The binder covered a patch of small ribosomal subunit protein bS6c made of two helical stretches, neighbouring loops and a little of one strand. Much of this surface was polar, with serines, asparagines and charged side chains surrounding a few aromatic and aliphatic ones.

Target sequence: MSTTIKYEMMILLTEEFNDNELKTWAFNYAKALRKLNASEISVISRGKRDLSYEIANQKRGNFIQISFSSIPKYIENFSSSLKFDSNVLRFLVLNKTNNVKKF

The starting binder, an antibody Fv: VH: QITLKESGPTLVKPTQTLTLTCTFSGFSLSTGVGSISWIRQPPGKALEWLALIRSSDTKYNNPSLKSRLTVTKDTSKNQVVLTMTNMDPVDTATYYCARVELQGIFAYWGQGTLVTVSS VL: DIQMTQSPSSLSTSVGDRVTITCRASQGVGSNLAWYQQKPGKAPKLLIYEADTLLSGVASRFSGSGSGTDFTFTISSLQPEDVATYFCQQWASTSLTFGQGTKLEIK

Backbone model:
């Protein structure tokens, strides 16, 4: 049996999203995680922020933090959705059991 | 309003290279938002995904056709171009371009263009 | 490649009947599955994504269920305008694949 791992994803979304679109996007992905039997799902908007360099000609982006517990095999399914999503500029997956400190 | 339209030749001879253009409006690939996919459907048969290009220029291709496909974009013209080499009669199909809206789903489609491969 | 197999290939039934179409994946796709409707001469129309989520504006008689490898699409009460071919599609990997389709007709 696979061990449940705590994950944190930082997802950079298009600056073109308004608050309602951001909430709808977040709800859809939280629902997707629940369908993958993820638990302890938390979605936090980190707000629209300036980027230290342009990504695809955008100088700002909407940052969403999604934290959850899941078995590792379902990370691939969830990541595939992010890879194809037109609104996702970039994402990073962190394993919370490895205390990776941000500088 | 998002729209997509396919254009190019409707008749191609075997062994020739097909070039199709998807012209779109209502969004831009230059701003880092958007993905355009090519999908085809032989008459009376299942849809077959061909390729996808993101605004970041990241590309994904159907593995079974990878050596025959090239997808490029011209962001100044709002166009994505599909090139498919060594055409064969089995490649006769309606070719669609579509925008991926959310996750890996195709919410916006062009009207499609029928390409016939025949001597 | 993840192969998507639909059952049945075609179905003929009466207005008002419940319609059930299944889709089976050759490998687990989690809930990365969508259902499309396609009428002759038209591009496909997205109805359901994430296995069971109805796209805004889609009639409530359409529903989906399932996860992993086995998925079901249901029309609770068939209407004349539902005559079409229905497809499932997965995006669990970087190779997107569609089911072969189910042609739905009215007796």

Residues are numbered sequentially along each chain, not by an antibody convention. All structures and changes in binding came from computation, not measurement. Each design was built on the best one so far, called the template, and compared with it.

## Light Ala92

Glycine in place of light Ala92 strengthened predicted binding. Alanine had only grazed target Glu76, Asn77 and Ser80, whereas the glycine backbone hydrogen-bonded to Asn77, perhaps because losing the methyl group let the loop settle closer. Heavy Gln103 lost its backbone bonds to target Asp85, but this design still became the template.

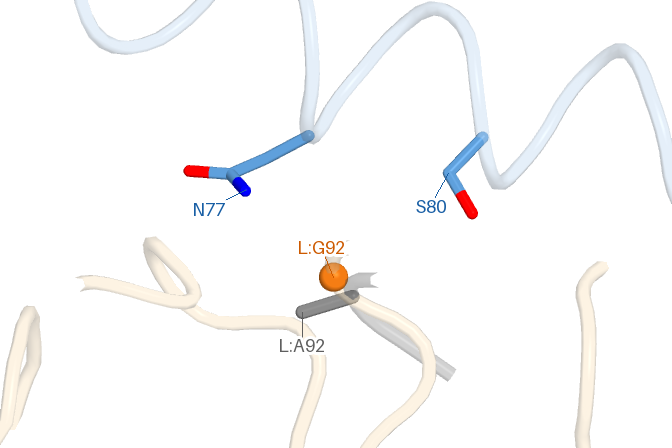
Glycine in place of light Ala92, with the old side chain gray, the new residue orange, and target Asn77 and Ser80 blue. Only one of the repeated predictions is pictured each time, with dashes for its possible hydrogen bonds; some don't hold up in repeat predictions, and the text doesn't count them.

## Light Gly30 and Asn32

The binder bearing serine in place of light Gly30 and glycine in place of light Asn32 was predicted to fall far short of the template. Both original residues had hydrogen-bonded to target Asn77. Disturbing those bonds may have been costly, but the variant could not be placed reliably, and neither substitution was tested alone.

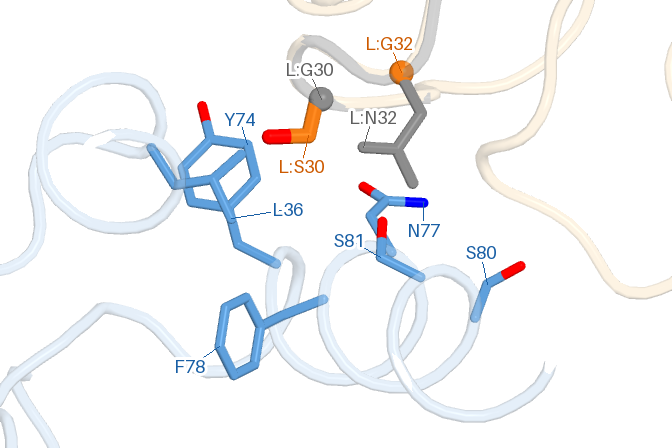
Light Ser30 and Gly32 laid onto the template's pose, near target Asn77, Ser80 and Ser81.

## Light Trp91

With leucine in place of light Trp91, predicted affinity was lowered. Tryptophan had rested against target Ser81 and hydrogen-bonded to it, while its backbone bonded to Ser80. The new pose was uncertain, but leucine offers neither the broad ring nor its hydrogen-bond donor.

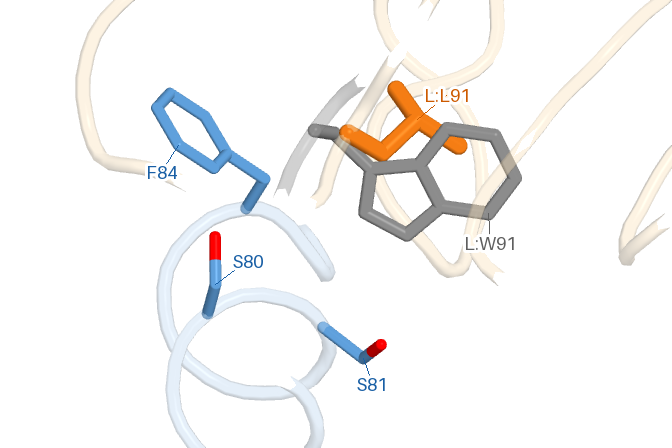
Leucine in place of light Trp91, beside target Ser80, Ser81 and Phe84.

## Heavy Gly34 and light Gly30

For asparagine in place of heavy Gly34 and serine in place of light Gly30, the computed verdict was a severely impaired binder. The heavy glycine had skimmed target Ser86, and the light one had bonded to target Asn77. No dependable structure emerged. Light Ser30 had now appeared in two poor designs, which was suggestive but not proof.

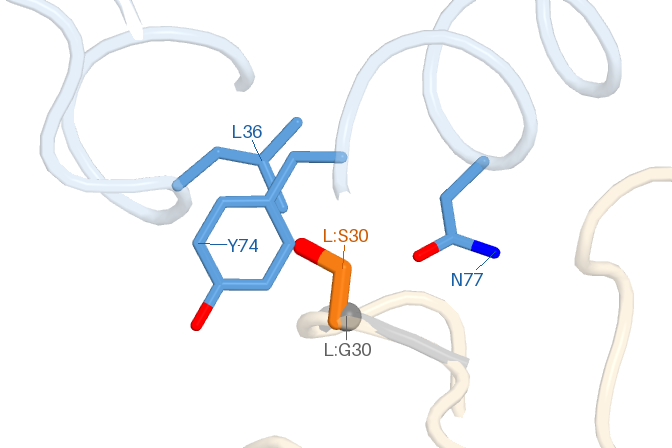
Serine in place of light Gly30, laid onto the template's pose near target Leu36, Tyr74 and Asn77.

## Light Tyr49

Alanine in place of light Tyr49, a framework residue, weakened modelled binding. Neither side chain held a steady contact with the target, and heavy Tyr60 even gained packing against target Lys83, so the contacts did not explain the decline.

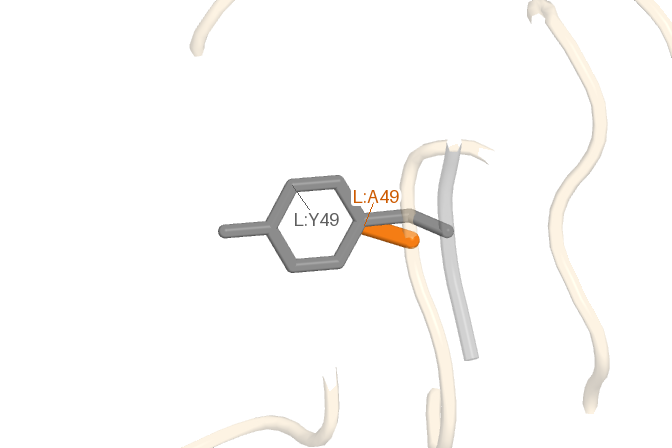
Alanine in place of light Tyr49, with no target residue close enough to draw.

## Heavy Tyr60 and light Asn32

The design carrying phenylalanine in place of heavy Tyr60 and lysine in place of light Asn32 greatly underperformed the template in the predictions. Tyrosine had lain against target Phe84, and asparagine had bonded to the backbone of target Asn77. A long, charged lysine might fit that polar site poorly, but with paired substitutions and no trustworthy pose, the cause stayed open.

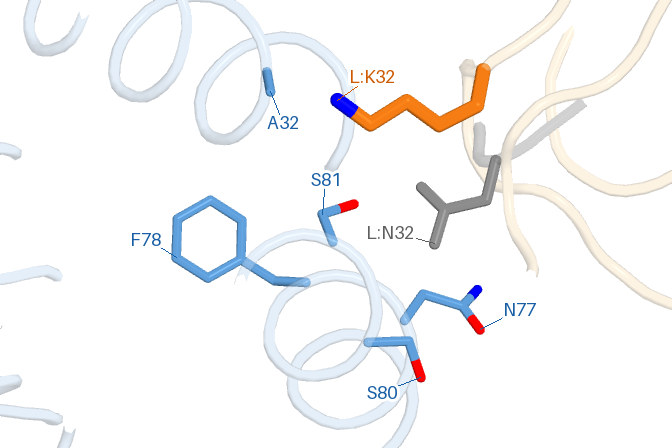
Lysine in place of light Asn32, near target Asn77, Ser80 and Ser81.

## Histidine at light 96

With histidine in place of light Leu96, expected affinity dropped sharply. Leucine had made a nonpolar contact with target Phe84. The variant's own contacts could not be established, but a rigid, polar ring was plausibly a poor fit there.

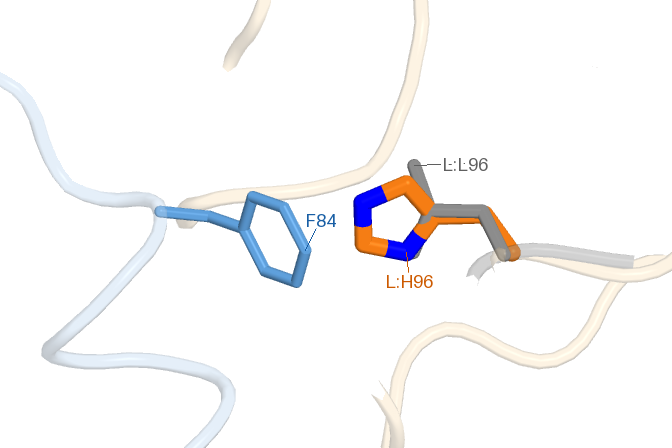
Histidine in place of light Leu96, laid onto the template's pose beside target Phe84.

## Heavy Arg54

Lysine in place of heavy Arg54 gave an improved binder in the predictions, and this became the template. Both residues hydrogen-bonded to the backbone of target Lys83, Asp85 and Val88, whose carbonyl oxygens suit a positively charged donor. Lysine's compact tip may have fitted better, though the unchanged contacts did not show why.

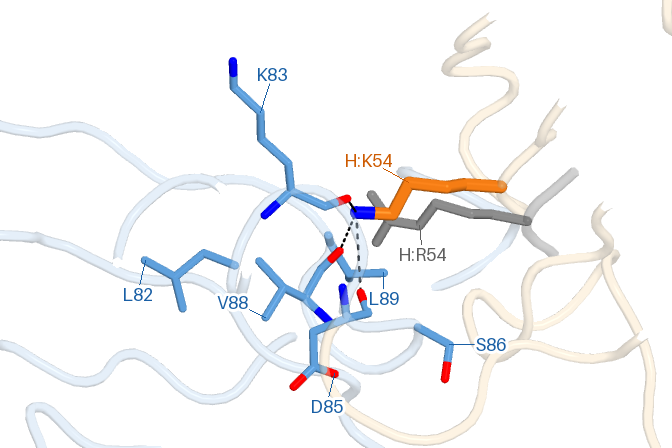
Lysine in place of heavy Arg54, among target Lys83, Asp85 and Val88.

## Isoleucine at light 96

Isoleucine in place of light Leu96 left predicted binding about as it was. It met target Phe84 as leucine had, suggesting that either aliphatic shape would serve. Light Gly28 gained a backbone bond to target Asn77 without evident benefit, and leucine stayed.

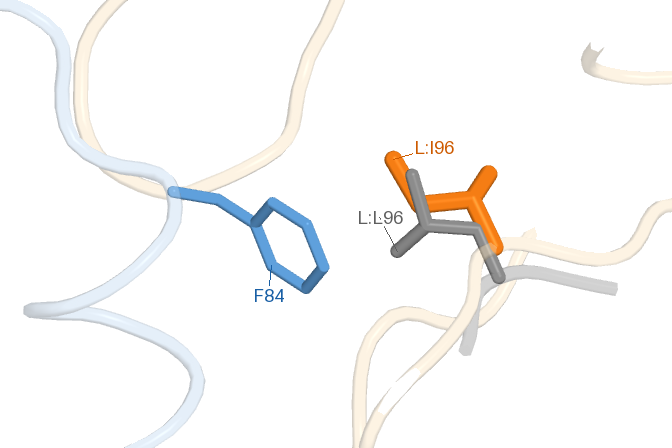
Isoleucine in place of light Leu96, beside target Phe84.

## Heavy Gly32 and Gly34

The binder bearing serine in place of heavy Gly32 and phenylalanine in place of heavy Gly34 was computed to outperform the template. Serine traded glycine's scattered, faint contacts for a light touch on target Glu16, while position 34 still only brushed target Ser86.

Their neighbours changed more. Heavy Val33 gained a backbone bond to target Glu16 and packing against Ser86, and heavy Ser35 bonded to the backbone of target Phe84, although other contacts with target Glu16 and Ser80 disappeared. The pair may have reshaped the loop, and both were carried forward.

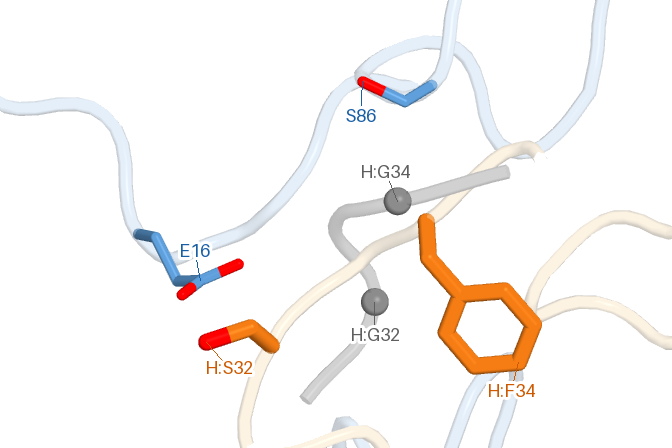
Heavy Ser32 and Phe34 near target Glu16 and Ser86, with the previous binder laid onto the new pose.

## Heavy Thr31

With histidine in place of heavy Thr31, modelled affinity was neither clearly raised nor lowered. Each residue only just reached target Glu16, so little seemed to depend on this side chain. Threonine was retained.

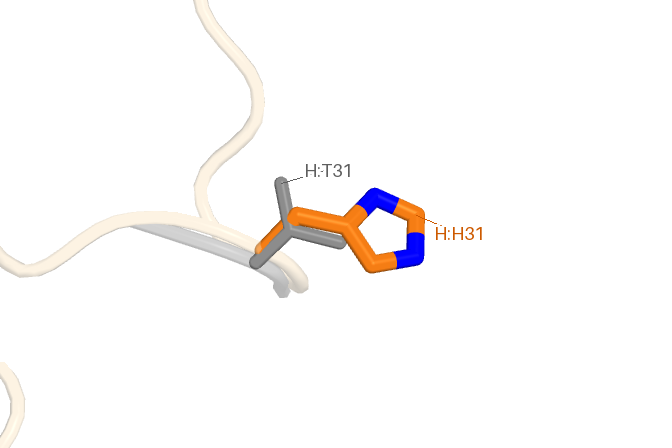
Histidine in place of heavy Thr31, with no target residue near enough to show.

## Light Val29

For isoleucine in place of light Val29, the prediction was a roughly equivalent binder. Both sat at the fringe of target Asn77. Contacts shifted elsewhere, with light Ser93 gaining a bond to target Ser80 as light Asn32 lost one, and the template stayed unchanged.

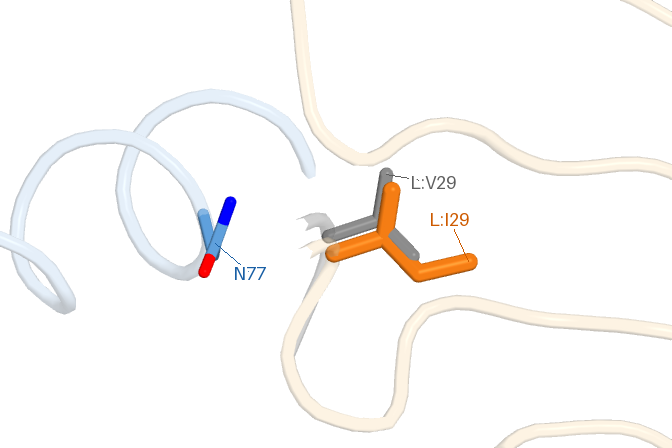
Isoleucine in place of light Val29, beside target Asn77.

## Heavy Phe34 and light Trp91

Asparagine in place of heavy Phe34, together with histidine in place of light Trp91, greatly weakened predicted binding. Histidine kept only a glancing contact with target Ser80, giving up tryptophan's hydrogen bonds and its packing against target Ser81 and Phe84. Heavy position 34 remained marginal, but its neighbours lost their bonds to target Glu16 and Phe84, so either substitution could have contributed.

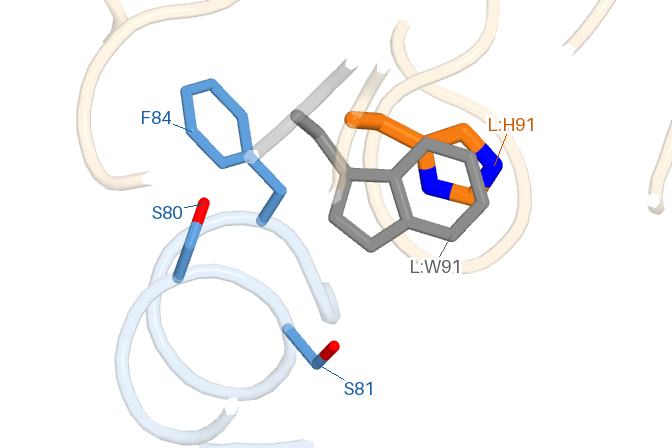
Histidine in place of light Trp91, near target Ser80, Ser81 and Phe84.

## Tyrosine at light 96

The design with tyrosine in place of light Leu96 was predicted to perform far below the template. Tyrosine still pressed against target Phe84, but heavy Val33 and Gln103 lost backbone bonds to target Glu16 and Asp85, respectively. As with histidine, a polar ring may have been hard to accommodate.

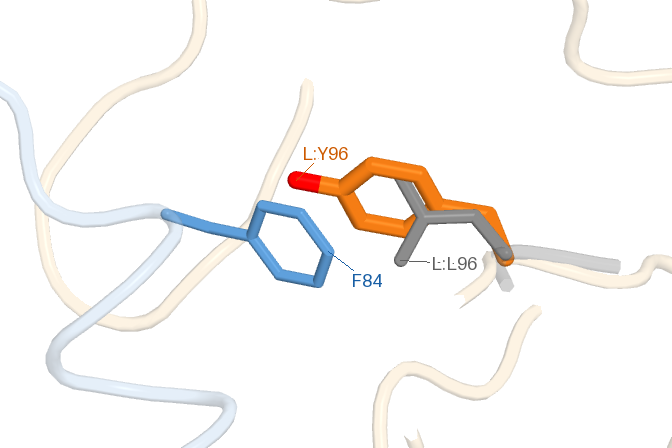
Tyrosine in place of light Leu96, beside target Phe84.

## Heavy Gln103

With valine in place of heavy Gln103, computed affinity fell. Glutamine had spanned target Tyr29 and Ser81 and formed a backbone-to-backbone bond with Asp85. Valine kept only the Ser81 packing, probably for lack of reach, and light Glu50 lost its salt bridge to target Lys35.

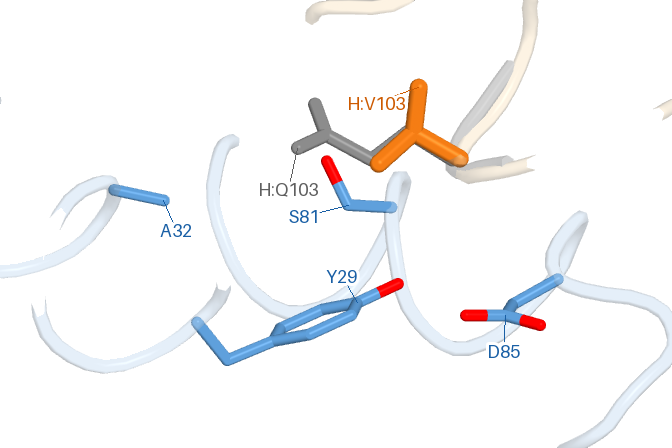
Valine in place of heavy Gln103, among target Tyr29, Ala32, Ser81 and Asp85.

## Heavy Gln103 and light Gly92

Glycine in place of heavy Gln103 and alanine in place of light Gly92 made an impaired binder by prediction. The new glycine bonded to target Tyr29 through its backbone but lacked glutamine's packing and its bond to target Asp85. Alanine gave up the bond to target Asn77. Both losses echoed earlier designs, though their shares could not be separated.

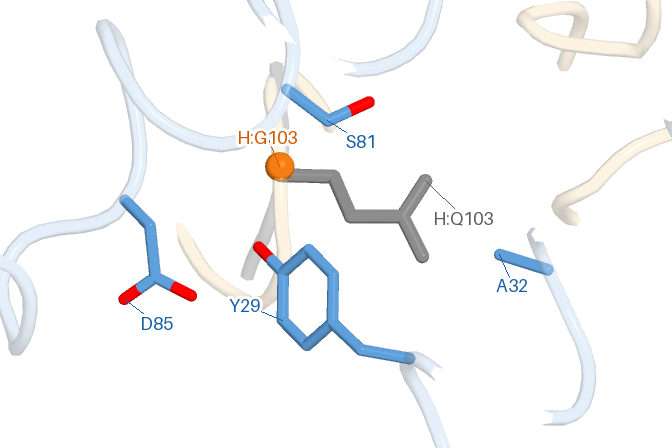
Glycine in place of heavy Gln103, among target Tyr29, Ala32, Ser81 and Asp85.

## Heavy Ser35

Alanine in place of heavy Ser35 left expected binding essentially unchanged. Packing against target Ser86 survived, while the hydrogen bond to the backbone of target Phe84 vanished with the hydroxyl, implying that this bond added little. The template kept serine.

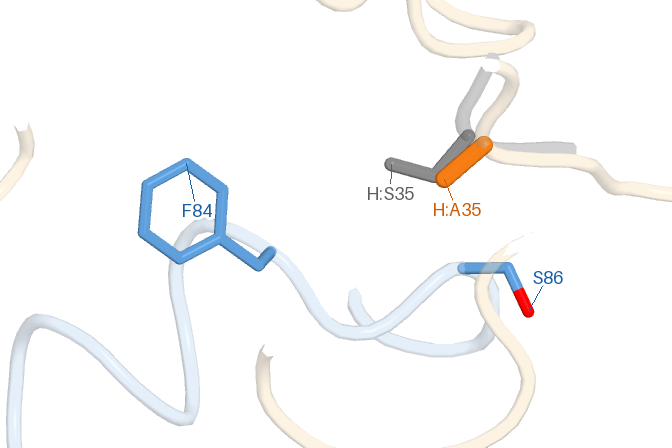
Alanine in place of heavy Ser35, beside target Phe84 and Ser86.

## Heavy Leu102

The binder bearing tyrosine in place of heavy Leu102 outperformed the template in the predictions. Leucine had scarcely reached target Tyr29 and Asp85. Tyrosine lay against target Asn28 and Tyr29 and hydrogen-bonded to the Asn28 backbone, its ring and hydroxyl apparently bridging a gap. Heavy Gln103 and light Asn32 also gained bonds to target Ser81, and the substitution was kept.

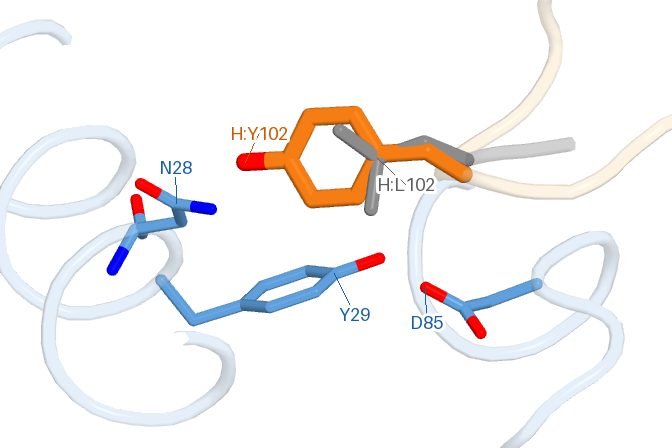
Tyrosine in place of heavy Leu102, near target Asn28, Tyr29 and Asp85.

## What the predictions favored

The best design overall combined light Gly92 with heavy Ser32, Phe34, Lys54 and Tyr102. Its predicted binding was far better than the starting binder's, and its interface was modelled with confidence.

Its sequence: VH: QITLKESGPTLVKPTQTLTLTCTFSGFSLSTSVFSISWIRQPPGKALEWLALIKSSDTKYNNPSLKSRLTVTKDTSKNQVVLTMTNMDPVDTATYYCARVEYQGIFAYWGQGTLVTVSS VL: DIQMTQSPSSLSTSVGDRVTITCRASQGVGSNLAWYQQKPGKAPKLLIYEADTLLSGVASRFSGSGSGTDFTFTISSLQPEDVATYFCQQWGSTSLTFGQGTKLEIK

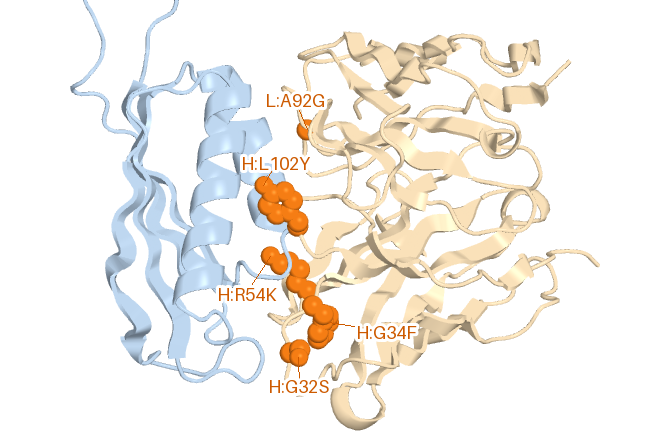
The whole final complex, with the target pale blue, the binder pale orange and side chains that differ from the start as orange spheres.

Around target Phe84, the predictions favored a nonpolar cradle of heavy Leu52, Tyr60 and Val100, completed by leucine or isoleucine at light 96 and tryptophan at light 91. Near target Asn77, they preferred glycine at light 92, with light Gly30 and Asn32 left in place, although those two were changed only in paired substitutions. Acidic light Glu50 and Asp52, never varied, met target Lys35.

On the heavy chain, they favored lysine at 54 for the target's backbone carbonyls, tyrosine at 102 against target Asn28 and Tyr29, glutamine at 103 between target Tyr29 and Ser81, and Ser32 with Phe34 as a pair. Heavy 31 and 35 and light 29 tolerated the alternatives tried. The changes to avoid, by these predictions, were polar rings at light 96, smaller side chains at light 91 or heavy 103, and trimming light Tyr49 to alanine.